# A minibinder interface on glutathione peroxidase

A tryptophan on a surface loop is the most distinctive residue of this site on a eukaryotic glutathione peroxidase. Around it lie a lysine, a cysteine-bearing loop and a strand that runs into a stretch of small and polar residues. A helical minibinder of 64 residues is designed to cover this surface. All structures and effects described here are computed predictions, assessed at the binding interface, and none is measured.

Target sequence: MASQSKTGSVYDFTVKDARGNDVDLSTYKGKVLLIVNVASQCGLTNSNYTELSQLYEKYKNQGLEILAFPCNQFGGQEPGNNEQILETACTRFKAEFPIFDKVEVNGDNAAPLYKHLKSSKGGLFGDSIKWNFSKFLVDKEGNVVDRYAPTTSPLSIEKDVKKLLGIA

Starting binder sequence: MTLEEKFELVLRLMVRVVKQYKSGEISKEEWHRQFDDLMDYAMEHLPANYINRILVIAFEVLNQ

Folding the sequences together gives this model.
């Protein structure tokens, strides 16, 4: 009750997995999270999925989690249903990190998680997500600590991930 | 401006800003502000496939 006065934590949110089941993000407490809106038909898809998978493989057992949220709002580049999206990610791009239910990230119907992410690091920079593969970094306490443009490669984020994980 | 002229303008400006950020000439905060302004213009004036081409080039310049 009084602990909820620490609003502004990603752990206060529930999202849907690809099958429509509720996932309480508090199950990720203690992990560093990289939260990414994804699309299967974007020019940045191959590079981002490849590098996200490389980053995840290296740090998943040291406390990194990558939470991918498909979104069709940028150029209509994620048109499929959750099953098609998951199949592509798993078989074509070999993704092993969680891929959630497709969401909107901008507008009145934006997922509550994304409204929170944008307000946490975007109050003075504008509140909208600008394209596929925008990235948010979350520390072990659930605080949004950084935001990265679509053009920032996942592997270039490695230094920030290591710092939050406490690895030199 | 024609579609191609708009594309070339956005591409030129995006590559310039990426290089300025990569070299340390502008801060991360200023990089985000200028990136967002360019994307707002691009989304208003360019088809998605043109935006993808710009972003692929910018990705390569920033991360090489």

Initially, the binder's Met39 and Met43 on helix 2 and Ala48, Ile51 and Leu55 on helix 3 gather around target Trp131. Helix 2 also follows the target from Asp146 to Pro150, while helix 3 runs past target Gly43 toward Thr151 and Ser153. Each round mutates the best binder so far, called the template, and is compared with it.

## Helix 3 and the cysteine loop

Round 1 puts aspartate in place of both Glu29 and Asn52, and the modelled interaction gets stronger. Position 29, on helix 2, has little contact before or after. Asp52 keeps the asparagine's hydrogen bond to target Trp131, adds others to target Gln77 and the Gly43 backbone, and rests against target Cys42. A carboxylate suits this cluster of hydrogen-bond donors and probably explains the gain, although the mutations are not tested separately. Both enter the template.

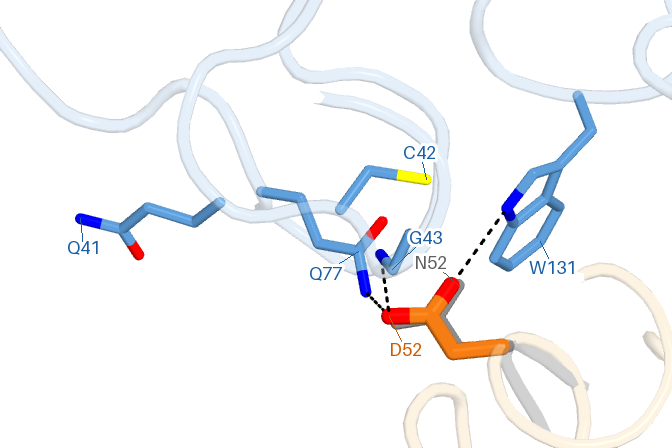
Aspartate (orange) in place of binder Asn52 (gray), with target Cys42, Gly43, Gln77 and Trp131 in blue. Here and below, any dashes link polar atoms that lie close in one sampled model; some don't hold up in repeat predictions, and the text doesn't count them.

With tyrosine in place of Leu55 and alanine in place of Val56, round 2 ranks far lower. Ala56 still meets target Gly43, but Tyr55 leaves target Leu44 for Pro150 and Thr151. Helix 2 loses its salt bridge to target Asp146 and packing against Ala149, suggesting that the larger ring shifts the binder.

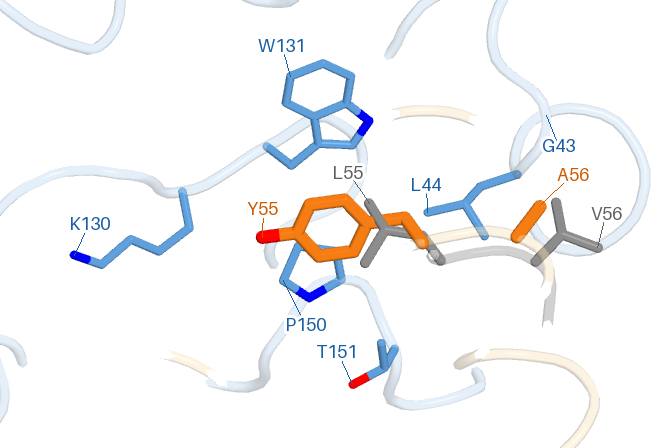
Tyrosine in place of Leu55 and alanine in place of Val56, near target Gly43, Leu44, Trp131 and Pro150.

## The strand edge and the tryptophan loop

Round 3, with valine in place of His32 and isoleucine in place of Leu62, is predicted to weaken binding greatly. His32 hydrogen-bonds to the backbone of target Arg147 and lies against Tyr148, whereas the short, nonpolar valine does neither. Ile62 retains contact with target Thr151, but may share the blame.

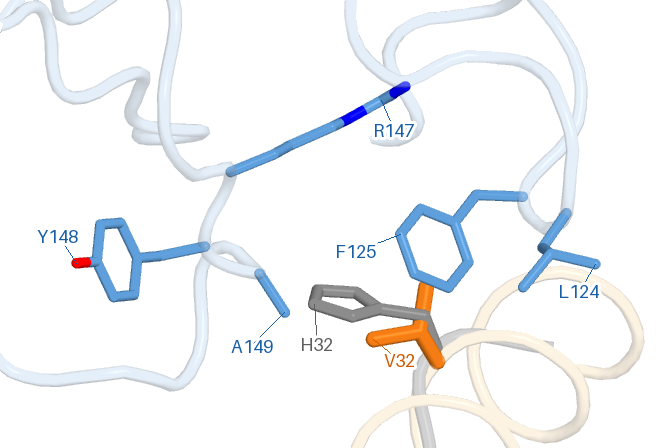
Valine in place of His32, beside target Phe125, Arg147 and Tyr148.

Phenylalanine in place of Arg33 and alanine in place of Met39 are disfavored by the calculation in round 4. Phe33 finds a new contact with target Phe125, while Ala39 keeps target Lys130 but no longer reaches Trp131. Losing the long, flexible methionine beside the indole ring plausibly outweighs the peripheral gain.

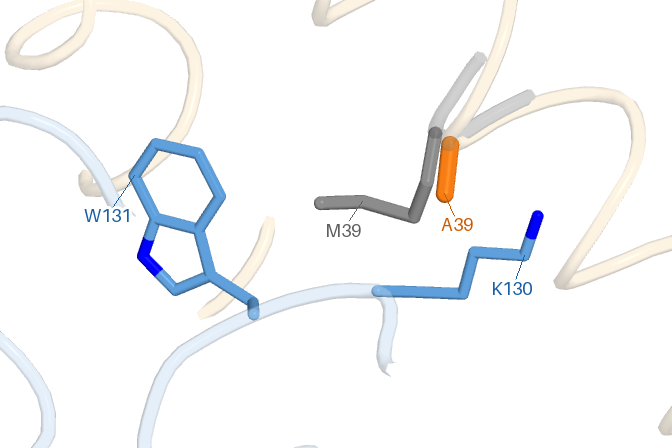
Alanine in place of Met39, with target Lys130 and Trp131.

Round 5 combines threonine in place of Asp29, isoleucine in place of Met43, asparagine in place of Ala48 and glutamate in place of Asp52, and ranks lower. Thr29 makes no steady contact, and the new asparagine adds target Gly75. Target Trp131, however, loses both the methionine's packing and the hydrogen bond from position 52. Glutamate preserves the charge, so its extra length may be what fits poorly.

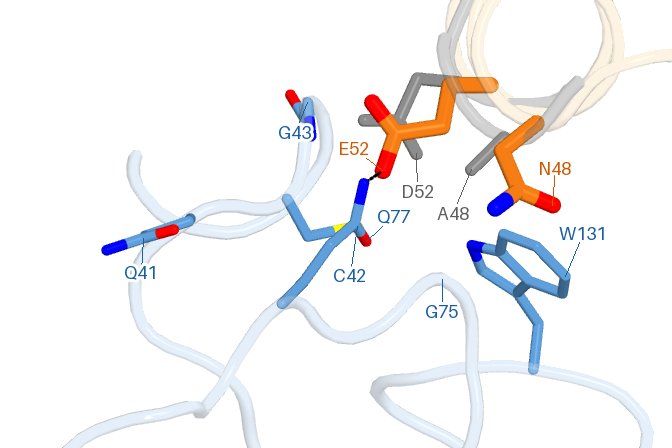
Glutamate in place of Asp52 and asparagine in place of Ala48, near target Gly43, Gly75, Gln77 and Trp131.

In round 6, tyrosine in place of Lys28, phenylalanine in place of His32, valine in place of Asp36 and threonine in place of Ala48 are expected to reduce affinity. Tyr28 trades the salt bridge with target Asp146 for backbone hydrogen bonds. Phe32 and Val36 reach target Phe125, and Thr48 reaches target Gly75 and Gln77. The broader packing apparently cannot repay the lost polar contacts, which include the bonds from His32 to the strand and from Asp52 to target Trp131.

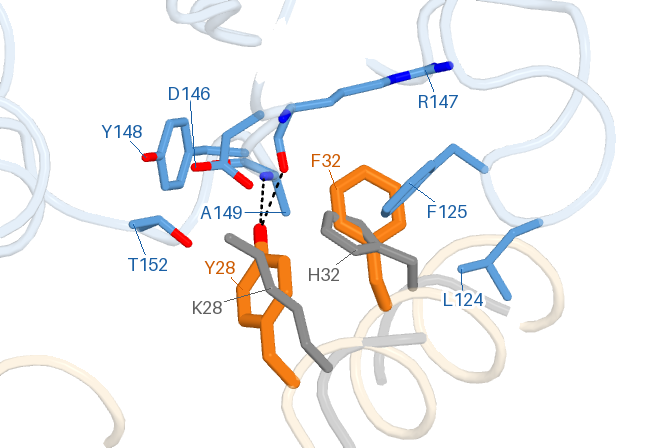
Phenylalanine in place of His32 and tyrosine in place of Lys28, with target Phe125, Asp146, Arg147 and Tyr148.

## The rim of the interface

The modelled interaction gets much weaker in round 7's combination of lysine in place of Arg33, glycine in place of Ala48, valine in place of Ile51 and aspartate in place of Asn63. Asp63 gives up the asparagine's hydrogen bonds to the backbone of target Thr151 and Ser153 and brings a negative charge near target Glu51. Repulsion is a likely cost. Gly48 also only grazes target Trp131 and may loosen helix 3.

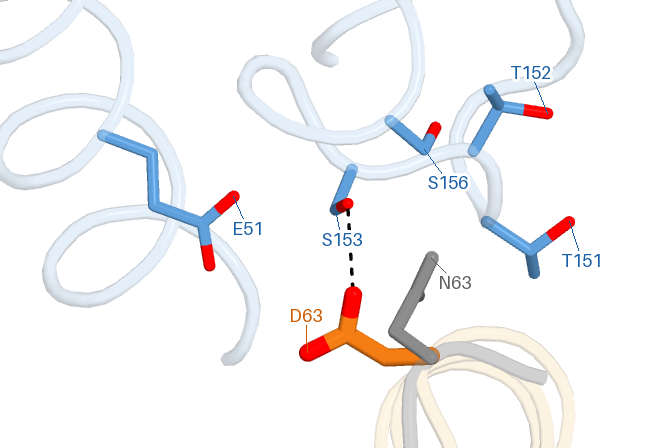
Aspartate in place of Asn63, beside target Glu51, Thr151 and Ser153.

Round 8 introduces arginine in place of Lys28, tyrosine in place of His32, leucine in place of Arg33 and glutamate in place of Val56, and the design ranks lower. The salt bridge to target Asp146, the bond to the Arg147 backbone and the packing against Gly43 all survive, and Leu33 adds target Leu124. The contacts do not explain the decline.

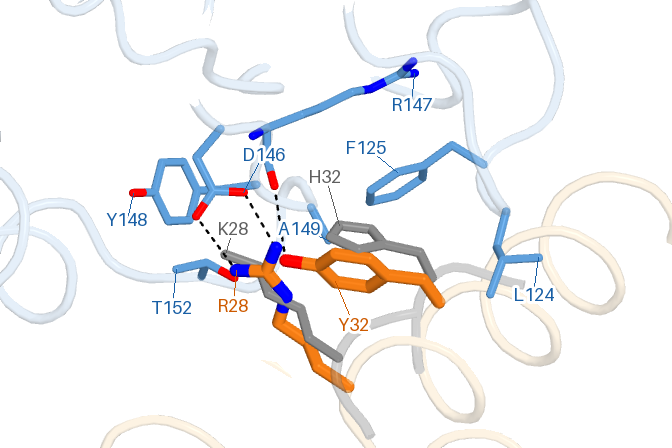
Tyrosine in place of His32 and arginine in place of Lys28, with target Phe125, Asp146 and Arg147.

Tyrosine in place of Asp37 and serine in place of Asn63 leave predicted binding essentially unchanged in round 9. Position 37 stays clear of the target, and Ser63 merely brushes target Ser153, so the asparagine's hydrogen bonds appear dispensable. The template is retained.

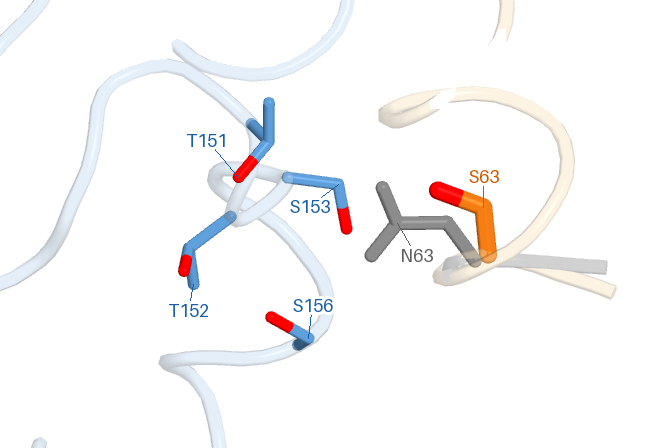
Serine in place of Asn63, near target Thr151 and Ser153.

Round 10 carries methionine in place of His32, tryptophan in place of Arg33, isoleucine in place of Ala48 and glutamine in place of Asn63, and is predicted to weaken binding. Trp33 reaches target Leu124, and Gln63 redirects its hydrogen bonding to target Glu51. Met32 cannot reproduce the histidine's bond to the strand. Asp52 again loses its bond to target Trp131, possibly disturbed by the larger residue one helical turn away.

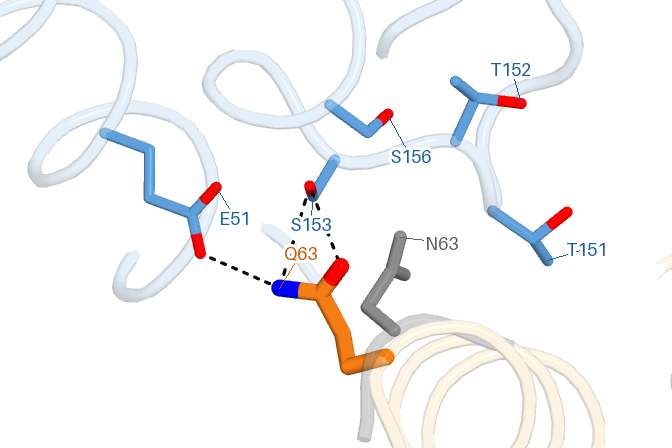
Glutamine in place of Asn63, with target Glu51, Thr151 and Ser153.

## The surface between target Leu44 and Ser153

In round 11, asparagine in place of Asp52 and histidine in place of Phe59 are strongly disfavored by the calculation. The reversion removes the bonds to target Gln77 and the Gly43 backbone, which fits the interpretation of round 1. His59 exchanges contact with target Ser47 for a bond to the Thr151 backbone, and its share in the result cannot be separated.

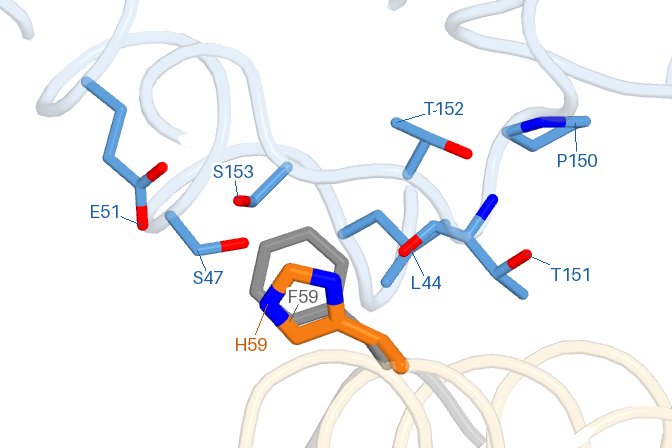
Histidine in place of Phe59, among target Leu44, Ser47, Thr151 and Ser153.

With alanine in place of Val17 and arginine in place of Phe59, round 12 is expected to reduce affinity. Position 17 lies on helix 1, off the interface. Arg59 gains a hydrogen bond to target Ser47 and a salt bridge to Glu51, but binder Asn63 loses its hydrogen bonds. The long, charged side chain may unsettle the helix end or be costly to strip of water.

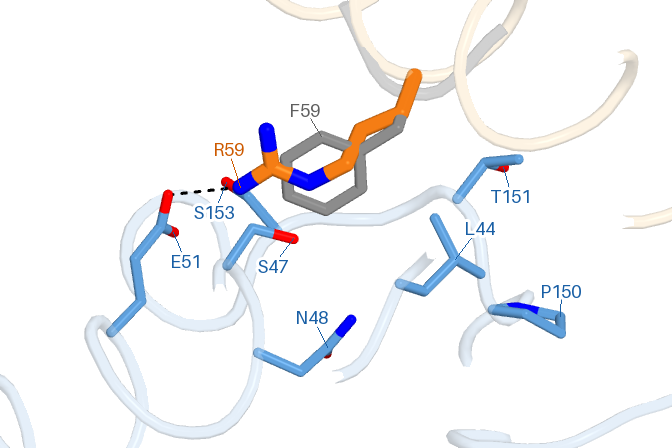
Arginine in place of Phe59, with target Leu44, Ser47, Glu51 and Thr151.

Round 13 puts threonine in place of Val56 and methionine in place of Leu62, and ranks about level with the template, which stays. Their respective contacts with target Gly43 and Thr151 become marginal, suggesting that close packing at these positions is not essential.

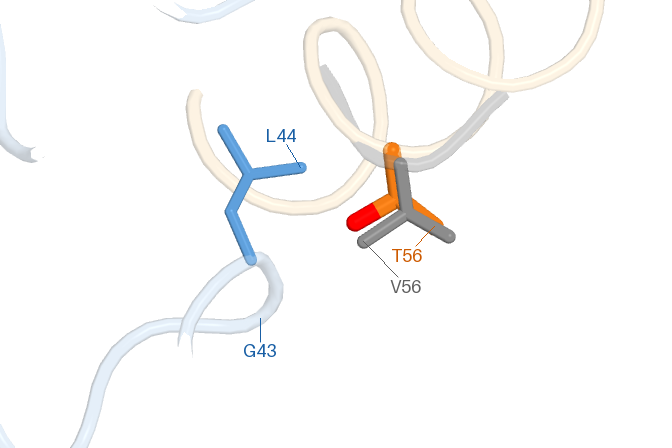
Threonine in place of Val56, beside target Gly43 and Leu44.

Round 14 brings phenylalanine in place of Trp31, tyrosine in place of Ala48, valine in place of Ile51 and glutamine in place of Asn63, and the modelled interaction gets weaker. Phe31 and Val51 keep their predecessors' partners, and Gln63 bonds to target Glu51 and Ser153. Tyr48 spreads onto target Phe74 and Gly75, while Asp52 loses its bond to target Trp131. That bond disappears in every variant that enlarges binder position 48, which hints at crowding.

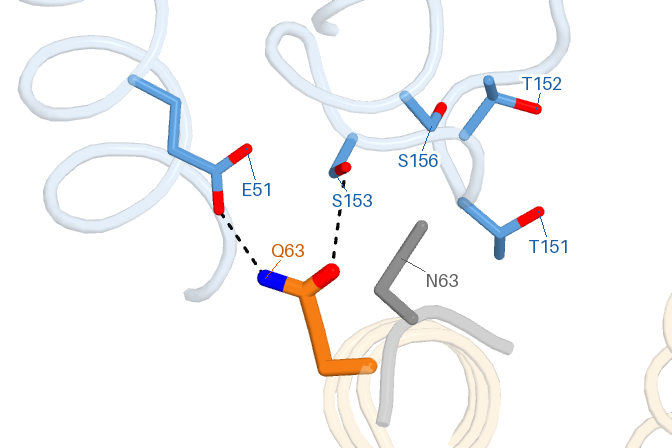
Glutamine in place of Asn63, near target Glu51 and Ser153.

In round 15, glutamine in place of Glu4, alanine in place of Val18, tyrosine in place of Trp31 and glutamine in place of Phe59 are predicted to strengthen binding. The helix 1 positions, 4 and 18, make no lasting target contact. Tyr31 exchanges packing against target Ala149 for a hydrogen bond to Thr151. Gln59 still lies against target Leu44, Thr151 and Ser153, and now bonds to Ser47. Neutral polar groups seem to suit this hydroxyl-rich surface, even though binder Asn63 loses its bonds to the target backbone. No single mutation can be credited, and all four pass into the template.

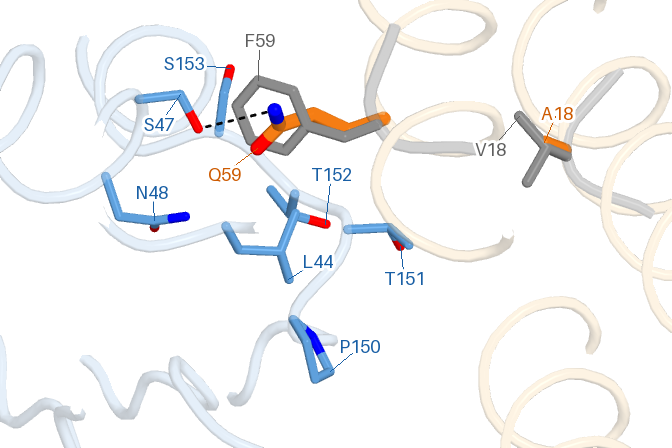
Glutamine in place of Phe59 and alanine in place of Val18, with target Leu44, Ser47, Thr151 and Ser153.

## The shared face of helices 2 and 3

Round 16 applies valine in place of His32 and isoleucine in place of Leu62 to this template, and ranks lower. Here His32 nestles against target Arg147, Tyr148 and Ala149 without its earlier hydrogen bond, and valine scarcely reaches them. Binder Asp29 also comes close to the like charge of target Asp146. Both effects may matter, as may Ile62, although it still touches target Thr151.

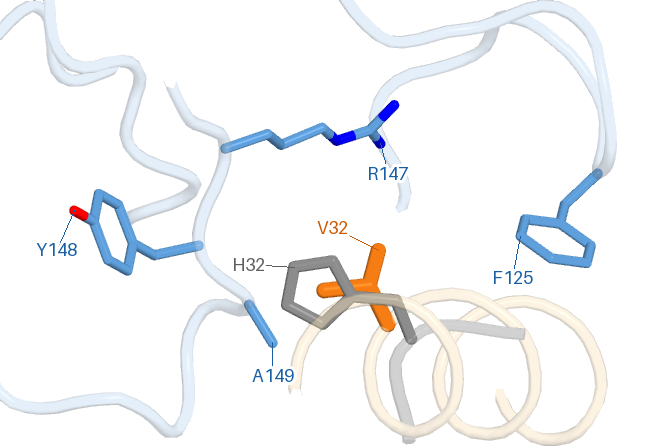
Valine in place of His32, alongside target Arg147, Tyr148 and Ala149.

Proline in place of Asp36, histidine in place of Asp52, serine in place of Ala58 and methionine in place of Gln59 are expected to reduce affinity sharply in round 17. His52 forfeits the aspartate's entire hydrogen-bond network, and Met59 keeps its packing but loses the bond to target Ser47. Ser58 remains peripheral. Pro36 still meets target Lys130, but lacks a backbone amide hydrogen and may distort helix 2.

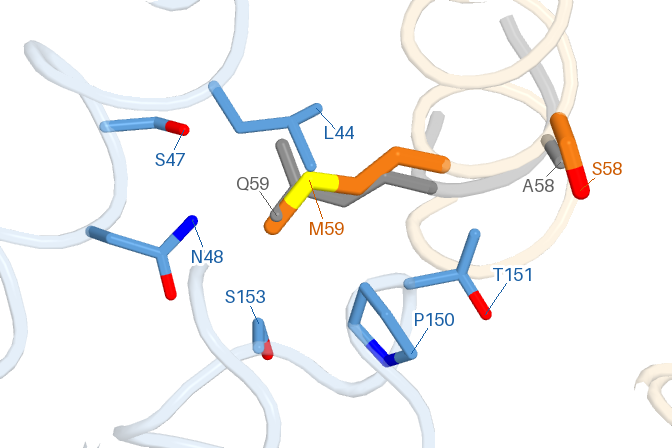
Methionine in place of Gln59 and serine in place of Ala58, near target Leu44, Ser47 and Thr151.

Round 18 combines tyrosine in place of both Phe35 and Leu55 with leucine in place of both Asp36 and Asp52, and ranks far lower. The binder cannot be placed reliably on the target, so its new contacts are unknown. Leucine cannot supply the hydrogen bonds of Asp52, and Tyr55 also accompanies the steep fall in round 2, making both plausible causes.

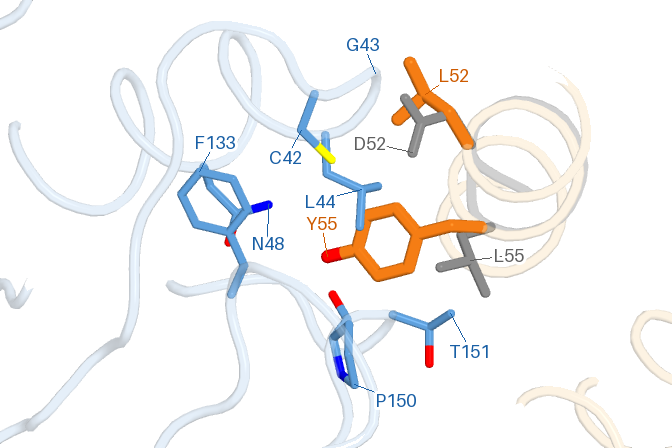
Leucine in place of Asp52 and tyrosine in place of Leu55, overlaid on the template's pose beside target Cys42, Gly43, Leu44 and Pro150.

In round 19, arginine in place of Lys22 and isoleucine in place of Leu62 are disfavored by the calculation. Position 22 on helix 1 stays off the target and Ile62 keeps target Thr151, so the contacts offer no explanation. Isoleucine branches close to the backbone and may suit this helix less well, which cautions against blaming rounds 3 and 16 on Val32 alone.

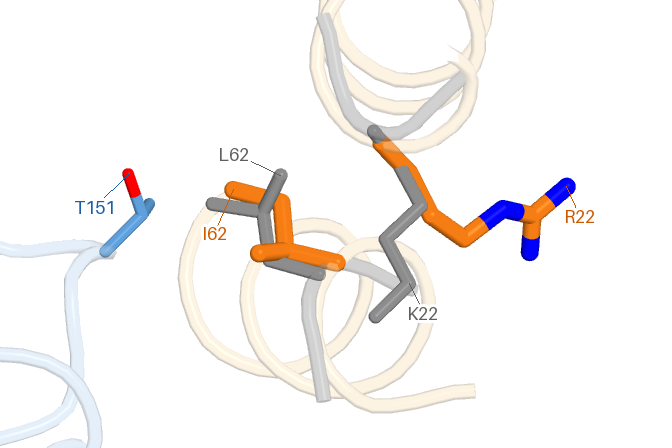
Isoleucine in place of Leu62 and arginine in place of Lys22, with target Thr151.

## The interface as a whole

The best design is that of round 15, which ranks far higher than the start and has a confidently predicted interface. It carries Asp29 and Asp52 from round 1, together with Gln4, Ala18, Tyr31 and Gln59.

Final binder sequence: MTLQEKFELVLRLMVRVAKQYKSGEISKDEYHRQFDDLMDYAMEHLPANYIDRILVIAQEVLNQ

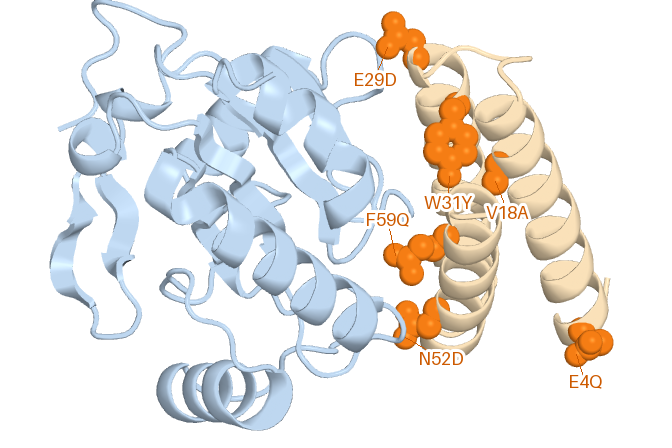
The whole final complex, with the target pale blue, the binder pale orange and the side chains that differ from the start as orange spheres.

The predictions favor a nonpolar cradle for target Trp131, built from binder Met39, Met43, Ile51, Leu55 and a small Ala48. Beside it they favor a short carboxylate at position 52, linking target Trp131, Gln77 and the Gly43 backbone. Neutral hydrogen-bonding side chains at 31 and 59 appear to suit target Thr151 and Ser47. On helix 2, the best design keeps His32 along the strand, Phe35 against target Ala149 and Pro150, and salt bridges from Lys28 and Asp40 to target Asp146 and Lys130, respectively.

Because the mutations come in groups, the warnings are inferences. The calculation disfavors designs that replace Asp52 or His32, shorten Met39, add bulk at 48 or 55, or carry isoleucine at 62 or a negative charge at 63. Added packing at the rim, on target Leu124, Phe125 or Gly75, never accompanies a predicted gain, so the predictions favor preserving the cradle and its neighboring hydrogen bonds over widening the footprint.